The target is the large ribosomal subunit protein uL24 from Thermomicrobium roseum. The site of interest is a patch of strands and loops where aromatic side chains lie among charged ones.

Target sequence: MAEKIVTGDEVIVIRGKDRGARGRVRQNLPREDRVIVEGVNIVKKHQRAIPGVRQAGIIEMEAPIHVSKVMLICPHCGKPTRVGFRFTETGEKVRYCKKCQQVIEKPALHRRTK

The binder is a nanobody (VHH), which starts as: QVQLQESGGGLVQAGGSLRLSCAGSGRTVNIEFMAWFRQAPGKEREFVSSIVWDSGETVYRDSVKGRFTIARDNAANAVYLQMNSLKPEDTAVYYCAAEDDDTGREYWGQGTQVTVSS

Co-folded model of the target and the binder:
């Protein structure tokens, strides 16, 4: 099953308290129709101390946001867009930008920062 | 809910033509695409052609380009596959597929047999 928004996509928040914010999808939660977007929907969480591992404290983390609140930013035309699906001549199902019609490739997995 | 039914298959001599139809029953709000696949005995199911519902953009596997034409009938909520210059290697069960744009659910028909005799 292909997903319209995947990990690594750039998105913009179109509804709610974070409207106008842009960020990269850190994690896709397709069973919940939610995504975790870098810098979006920040909440505070109390972490308990674990002796020898971590100290107690308040951390900030991105909470999941429903996919209906975001739009993909097309890497080719740079505009927020709805995403469609089509087939290649070999039968592969691919995403495409409904505004510029170009194929949206799956983002490369980030390996690490040097 | 969408239910797909293929028709138009049959036995035809090489060089002949057939027109497959696929009609949806029930109500669909937004169809992303409709597509044709085929499966010959002992082989994997393979892509034949597709049409993106909104744009009408068509795609064909190389082996059928110029011989097969996919077309959409908006009023009938149907898709057709005109198959010309048929060859024995086109012999297969042909399946229609559609995807609901809103839910991402895929729908498949039961298939229609096409047999091309040499």

Numbering is sequential along each chain and follows no antibody scheme. The target's strands carry Phe85, Arg86, Phe87, Lys93 and Tyr96, with Arg82, Glu89 and Lys98 in loops and Lys4 in a helix. All structures and binding outcomes here come from computation, and none is a measurement. Each variant is compared with the parent sequence, meaning the best design up to that point.

## Position 101

Q: What happens when the binder's CDR3 takes the substitution Asp101 to Val?

A: It is predicted to be harmful. Asp101 forms salt bridges with the target's Lys4, Arg82 and Lys98, whereas the variant finds no reliable binding position. A nonpolar side chain is probably a poor partner for this positive cluster.

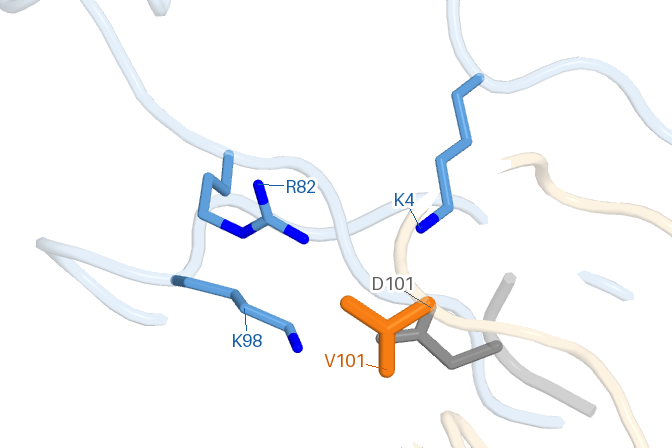
Asp101 to Val beside target Lys4, Arg82 and Lys98, with the old side chain gray, the new one orange and target residues blue. Only one of the repeated predictions is pictured each time, with dashes for its possible hydrogen bonds; some don't hold up in repeat predictions, and the text doesn't count them.

## Position 106

Q: How does Glu106 to Asp, also in CDR3, fare?

A: It comes out behind in the prediction. Glu106 pairs with the target's Lys93, and with Asp the complex becomes uncertain. The charge is unchanged, so the shorter side chain may simply lack the reach.

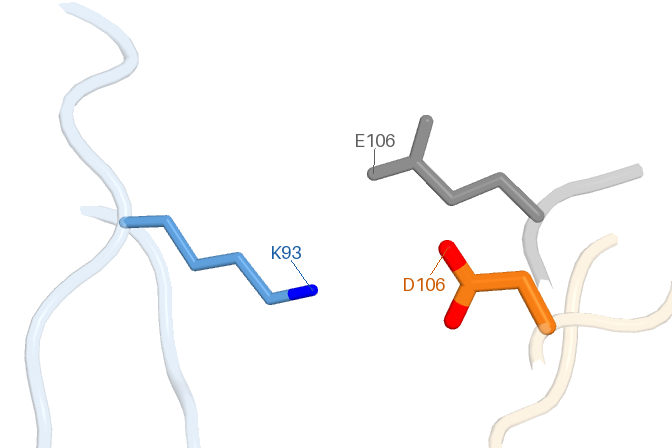
Glu106 to Asp beside target Lys93.

## An acid at position 50

Q: What does Ser50 to Glu do in CDR2?

A: This substitution is expected to hurt. Ser50 rests against the target's Phe87, and the variant cannot be placed with confidence. A longer, charged side chain probably fits badly beside that nonpolar ring.

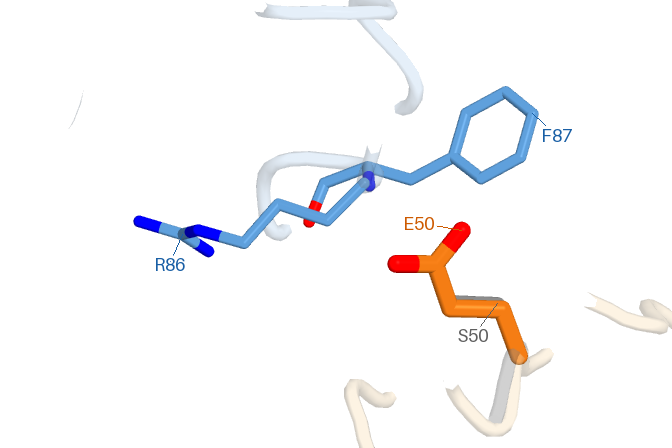
Ser50 to Glu, overlaid on the parent's pose, near target Arg86 and Phe87.

## A base at position 50

Q: And the opposite charge, Ser50 to Arg?

A: It too is predicted to be deleterious, and no dependable arrangement replaces serine's contact with target Phe87. Since both signs do poorly, the likely trouble is bulk or the cost of burying any charge.

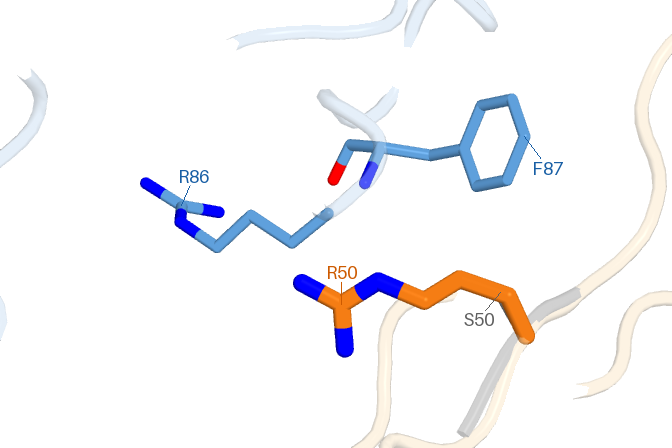
Ser50 to Arg, overlaid on the parent's pose, near target Arg86 and Phe87.

## Tyrosine at position 33

Q: In CDR1, Phe33 to Tyr adds a hydroxyl group. What follows?

A: The substitution is predicted to be helpful, and this variant becomes the parent sequence. Phe33 lies against the target's Phe87 and Lys93; Tyr33 keeps both and also reaches Phe85. Fuller coverage of the aromatic patch plausibly explains the gain.

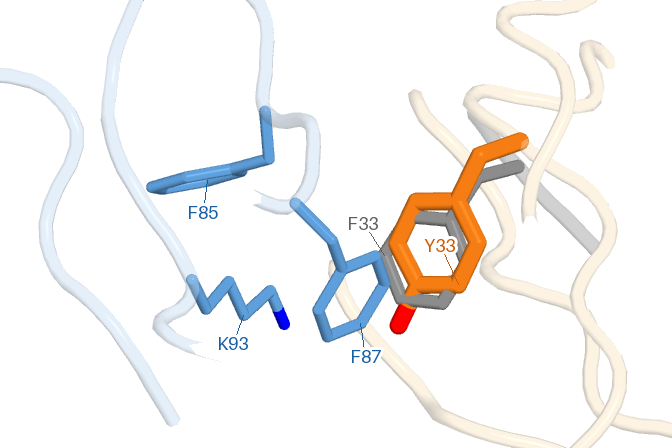
Phe33 to Tyr among target Phe85, Phe87 and Lys93.

## Serine at position 33

Q: What about Tyr33 to Ser, which offers a hydroxyl on a small side chain?

A: It comes out far behind in the prediction. Tyrosine spans the target's Phe85, Phe87 and Lys93, while the serine variant has no convincing binding geometry. A hydroxyl apparently cannot stand in for the ring's broad surface.

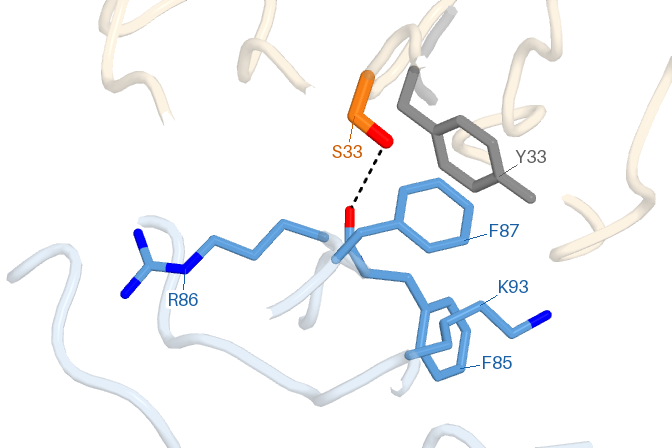
Tyr33 to Ser with target Phe85, Arg86, Phe87 and Lys93.

## Positions 50 and 52

Q: Suppose CDR2 takes Ser50 to Phe and Val52 to Tyr together?

A: The pair is expected to hurt badly. In the parent, Ser50 only grazes the target's Phe87, and Val52 sits against its Arg86 and Tyr96. The variant has no trustworthy placement. Crowding is plausible, though neither ring can be blamed individually.

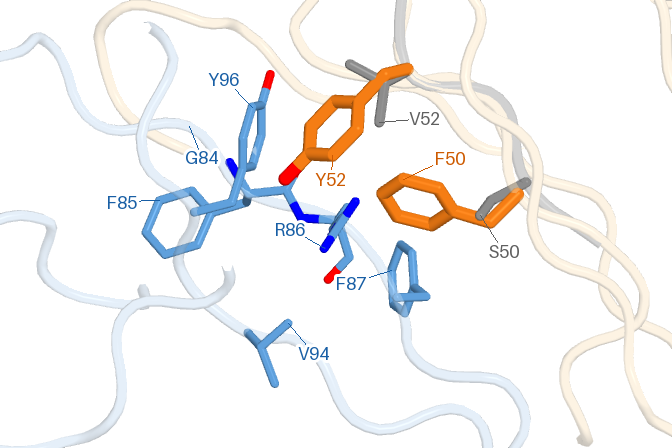
Ser50 to Phe and Val52 to Tyr, overlaid on the parent's pose, with target Gly84 through Phe87, Val94 and Tyr96.

## Aspartate at position 50

Q: How does a short acid do, in Ser50 to Asp?

A: It is predicted to be very harmful. Serine's light touch on target Phe87 gives way to an uncertain complex. Aspartate is fairly small, which suggests that this spot dislikes charge as well as any added bulk.

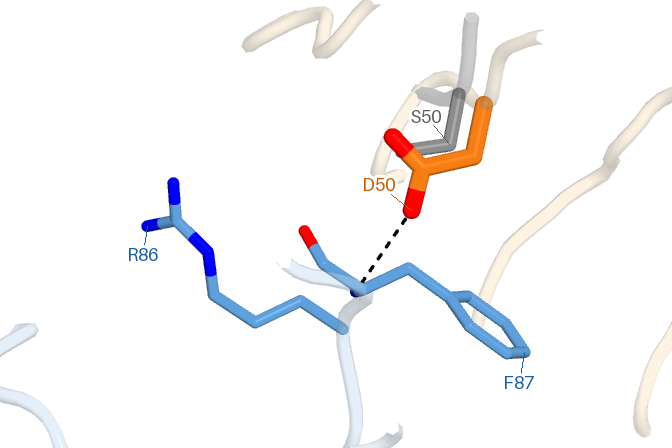
Ser50 to Asp near target Arg86 and Phe87.

## Position 52

Q: What is the effect of Val52 to Ala in CDR2?

A: The variant falls behind in the prediction. Valine leans on the target's Arg86 and Tyr96, but alanine makes no lasting contact, and the binder's Asp54 loses its salt bridge to target Lys98. Valine's branches probably fill space and help position the loop.

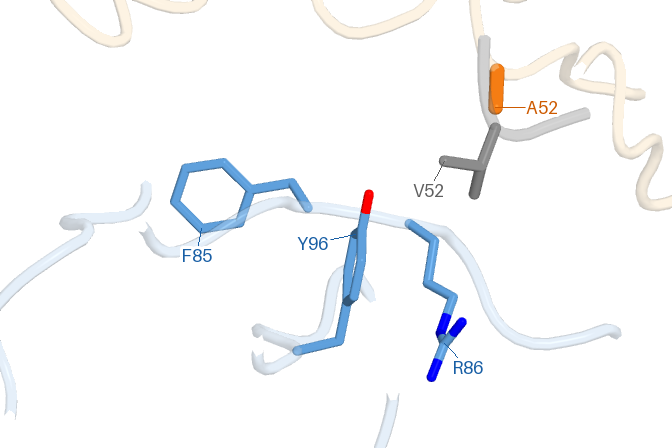
Val52 to Ala with target Phe85, Arg86 and Tyr96.

## Positions 101 and 104

Q: What comes of combining Asp101 to Asn with Gly104 to Trp in CDR3?

A: Together they are predicted to be deleterious. Asn101 still hydrogen-bonds to the target's Lys4 but gives up aspartate's salt bridges to Lys4, Arg82 and Lys98. Trp104 lies against target Lys4, where glycine only brushed Met1. The lost charge pairing may outweigh the new packing, but this variant cannot separate the two.

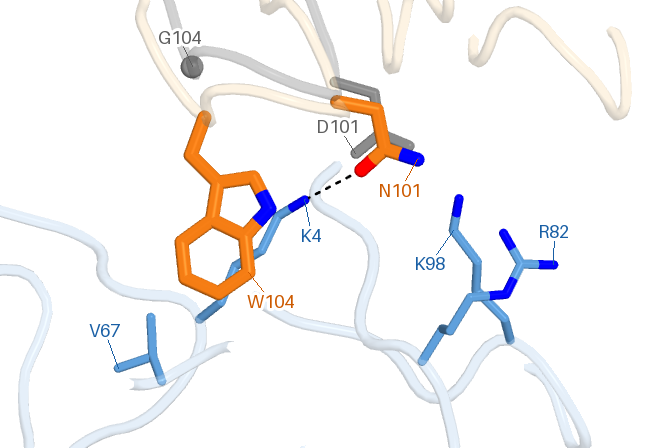
Asp101 to Asn and Gly104 to Trp with target Lys4, Val67, Arg82 and Lys98.

## Positions 57 and 99

Q: What if Glu57 to Tyr in CDR2 accompanies Glu99 to Gln in CDR3?

A: The combination is predicted to be beneficial, and both substitutions enter the parent sequence. Position 57 loses its salt bridge to the target's Arg86 but still packs there. Position 99 loses its bridge to target Lys93 but stays against Phe85.

Tyrosine can stack on arginine, and a neutral amide may be easier than an acid to bury beside a ring. Either could account for the gain, and evidently not every salt bridge is needed.

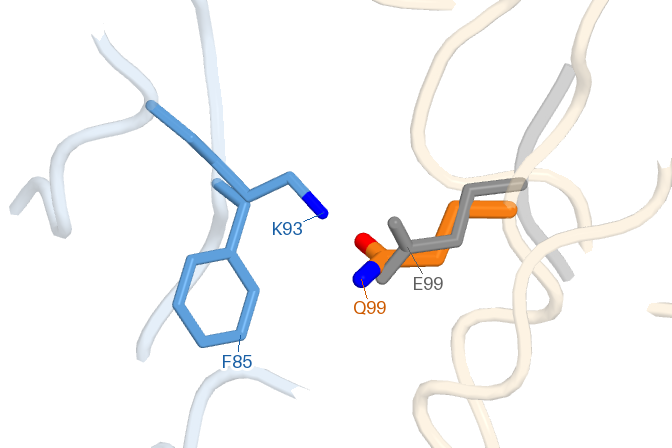
Glu99 to Gln with target Phe85 and Lys93.

## Lysine at position 103

Q: Where does Thr103 to Lys, in CDR3, leave the design?

A: It is predicted to be neutral, and the parent keeps Thr103. Threonine skims the target's Met1, while lysine forms a salt bridge with the target's Asp33. That pairing may only just repay the cost of restraining a flexible, well-hydrated side chain.

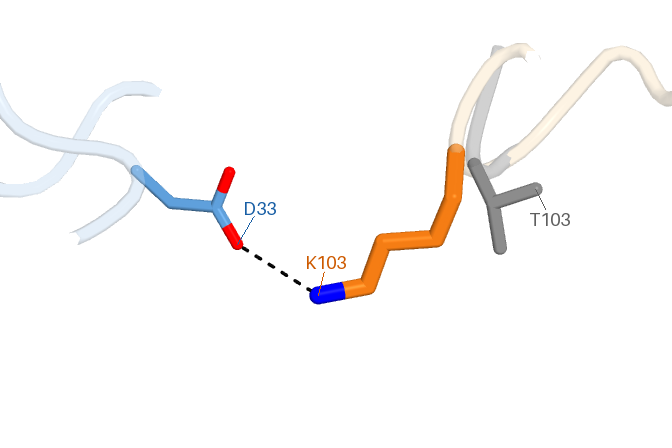
Thr103 to Lys beside target Asp33.

## Positions 59 and 101

Q: How about Val59 to Pro in CDR2, along with Asp101 to Asn?

A: The pair is predicted to be harmless, but brings no gain and is not kept. Val59 covers the target's Phe87, Thr88 and Glu89, whereas proline meets only Glu89. Asn101 reduces the salt bridges with target Lys4 and Lys98 to faint contacts.

Elsewhere, the binder's Glu32 stops packing against target Gly84 and Phe85, and the binder's Ala35 gains Phe87. With so much lost, the contacts do not readily explain the even result.

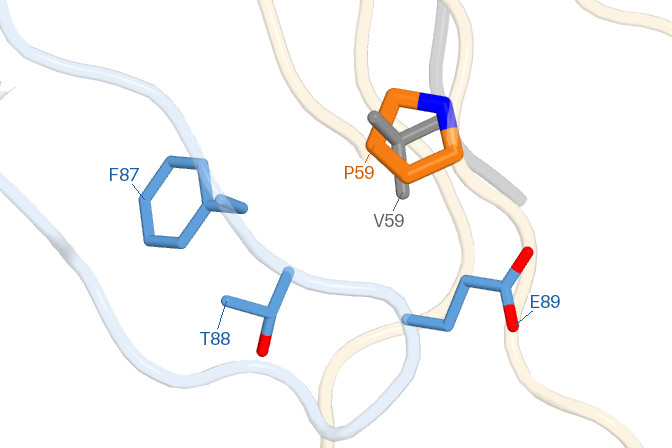
Val59 to Pro with target Phe87, Thr88 and Glu89.

## Threonine at position 33

Q: What does Tyr33 to Thr do in CDR1?

A: It is expected to hurt. In this parent, Tyr33 contacts the target's Phe85, Phe87 and Lys93 and hydrogen-bonds to that lysine. Threonine retains Phe87 and hydrogen-bonds to the backbone of Phe85.

The binder also gains packing from Ala35 to target Phe87 and from Gln99 to Lys93, plus a salt bridge from Asp101 to Arg82. These apparently do not make up for the missing ring.

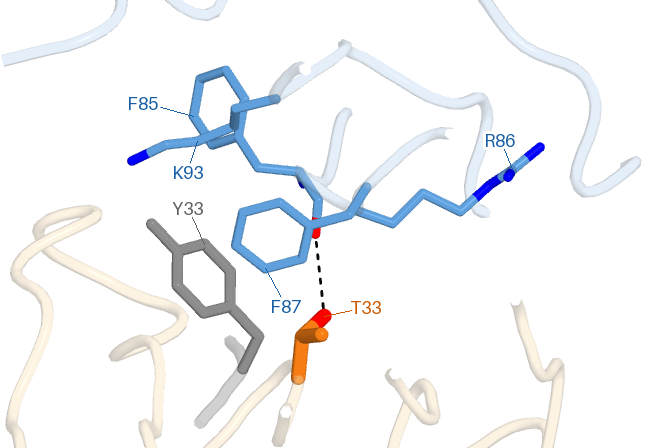
Tyr33 to Thr with target Phe85, Arg86, Phe87 and Lys93.

## Positions 33 and 104

Q: How does Tyr33 to Arg fare alongside Gly104 to Thr?

A: This variant is predicted to be strongly deleterious. The parent has Tyr33 against target Phe85, Phe87 and Lys93, and Gly104 just reaching Met1; the variant settles into no credible complex. Arginine might be repelled by Lys93, although this pair alone cannot assign the blame.

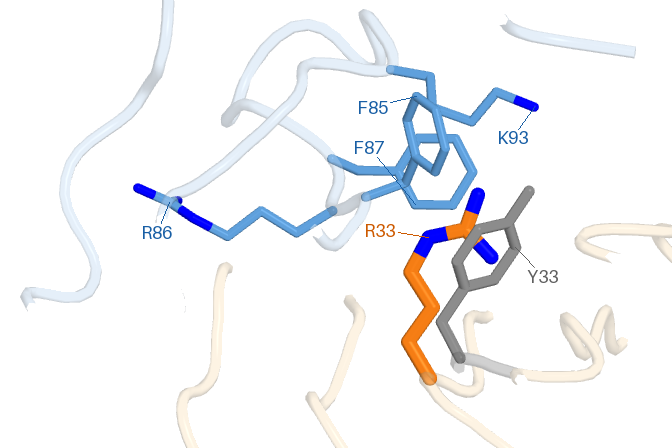
Tyr33 to Arg with target Phe85, Arg86, Phe87 and Lys93.

## Methionine at position 99

Q: What happens with Gln99 to Met in CDR3?

A: The prediction puts it far behind. Glutamine packs against the target's Phe85, while methionine also meets Arg86, Phe87 and Lys93, and the binder shifts. Its Tyr33 gains contact with target Arg86 and a hydrogen bond to the Phe87 backbone, and its Phe37 reaches Gly91.

Meanwhile the binder's Glu32 loses its packing against target Gly84 and Phe85 and its hydrogen bond to the Phe85 backbone. The local gains seem to come at the price of a poorer overall fit.

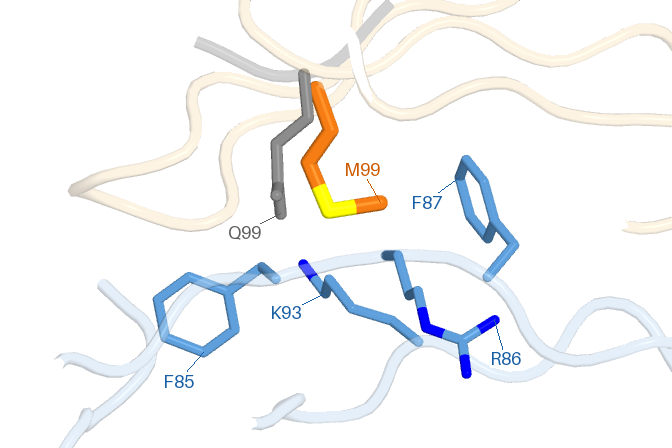
Gln99 to Met, with the old binder overlaid on the new pose, near target Phe85, Arg86, Phe87 and Lys93.

## Position 104

Q: What does Gly104 to Thr do by itself?

A: It comes out ahead in the prediction and joins the parent sequence. Glycine hardly meets the target's Met1, whereas threonine packs against Lys4, although the binder's Glu32 loses its hydrogen bond to the backbone of target Phe85. The added packing, or a stiffer CDR3, may explain the gain. This also points to Arg33 as the likely problem in the earlier pairing.

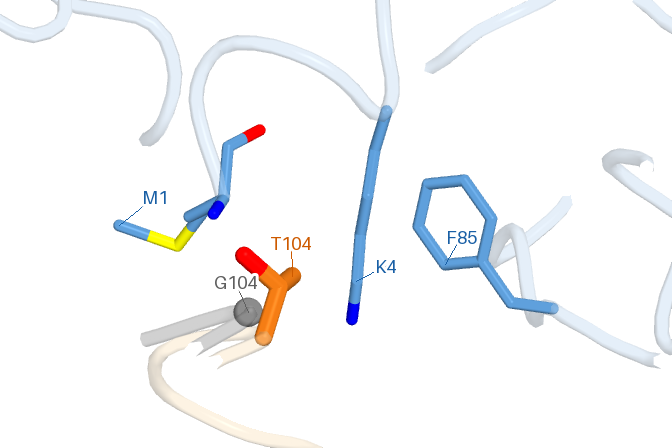
Gly104 to Thr with target Met1, Lys4 and Phe85.

## Glutamate at position 103

Q: And Thr103 to Glu, next door in CDR3?

A: It is expected to hurt a great deal. Threonine's slight contact with the target's Met1 disappears, and glutamate finds no consistent partner. The binder's Glu32 loses its packing and hydrogen bond with target Tyr96, and Asp101 loses its salt bridge to Lys98.

In exchange, the binder's Glu32 hydrogen-bonds to the Phe85 backbone, its Ser50 meets Phe87 and its Asp54 pairs with Lys98. The harm may therefore be indirect, arising from a rearranged interface.

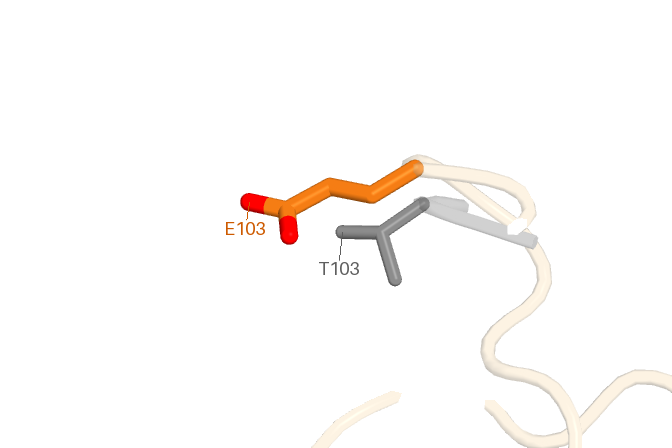
Thr103 to Glu, with no target residue near enough to be drawn.

## What this target wants

The best design overall is: QVQLQESGGGLVQAGGSLRLSCAGSGRTVNIEYMAWFRQAPGKEREFVSSIVWDSGYTVYRDSVKGRFTIARDNAANAVYLQMNSLKPEDTAVYYCAAQDDDTTREYWGQGTQVTVSS

It carries Phe33 to Tyr, Glu57 to Tyr, Glu99 to Gln and Gly104 to Thr. It comes out far ahead of the starting design in the prediction, and its interface is modelled with confidence.

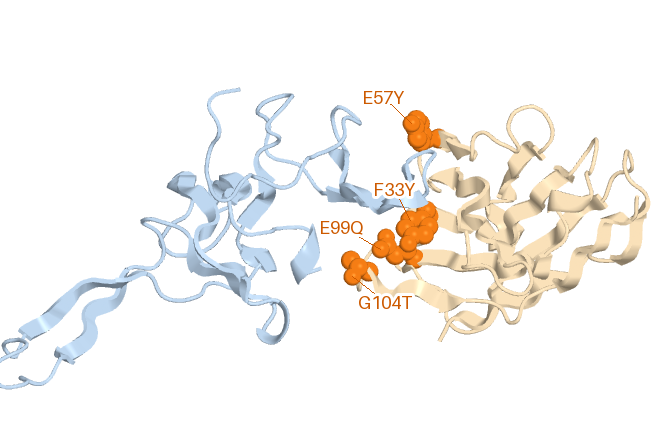
The final complex, with the target pale blue, the binder pale orange and side chains that differ from the start as orange spheres.

The predictions favor a binder that covers the target's Phe85 and Phe87. An aromatic ring at binder position 33 is central, and tyrosine, which also hydrogen-bonds to target Lys93, does best among those tried. The binder's framework residues Phe37 and Phe47 join Val59 around Phe87. Its Val52 and Tyr57 lie against target Arg86 and its Gln99 against Phe85, though Tyr57 and Gln99 are supported only as a pair.

Around that core, the predictions favor acids that reach the target's lysines: Asp101 for Lys4 and Lys98, and the longer Glu106 for Lys93. Asn101 is tolerated in one combination, but valine there is disfavored. Threonine suits binder position 104, beside Lys4. The binder's Glu32 and Lys65 pair with target Lys98 and Glu89 respectively, although no variant tests them.

The changes to avoid in the binder, according to the predictions, are charge and probably bulk at position 50, loss of the ring at 33, shorter side chains at 52 or 106, methionine at 99 and glutamate at 103.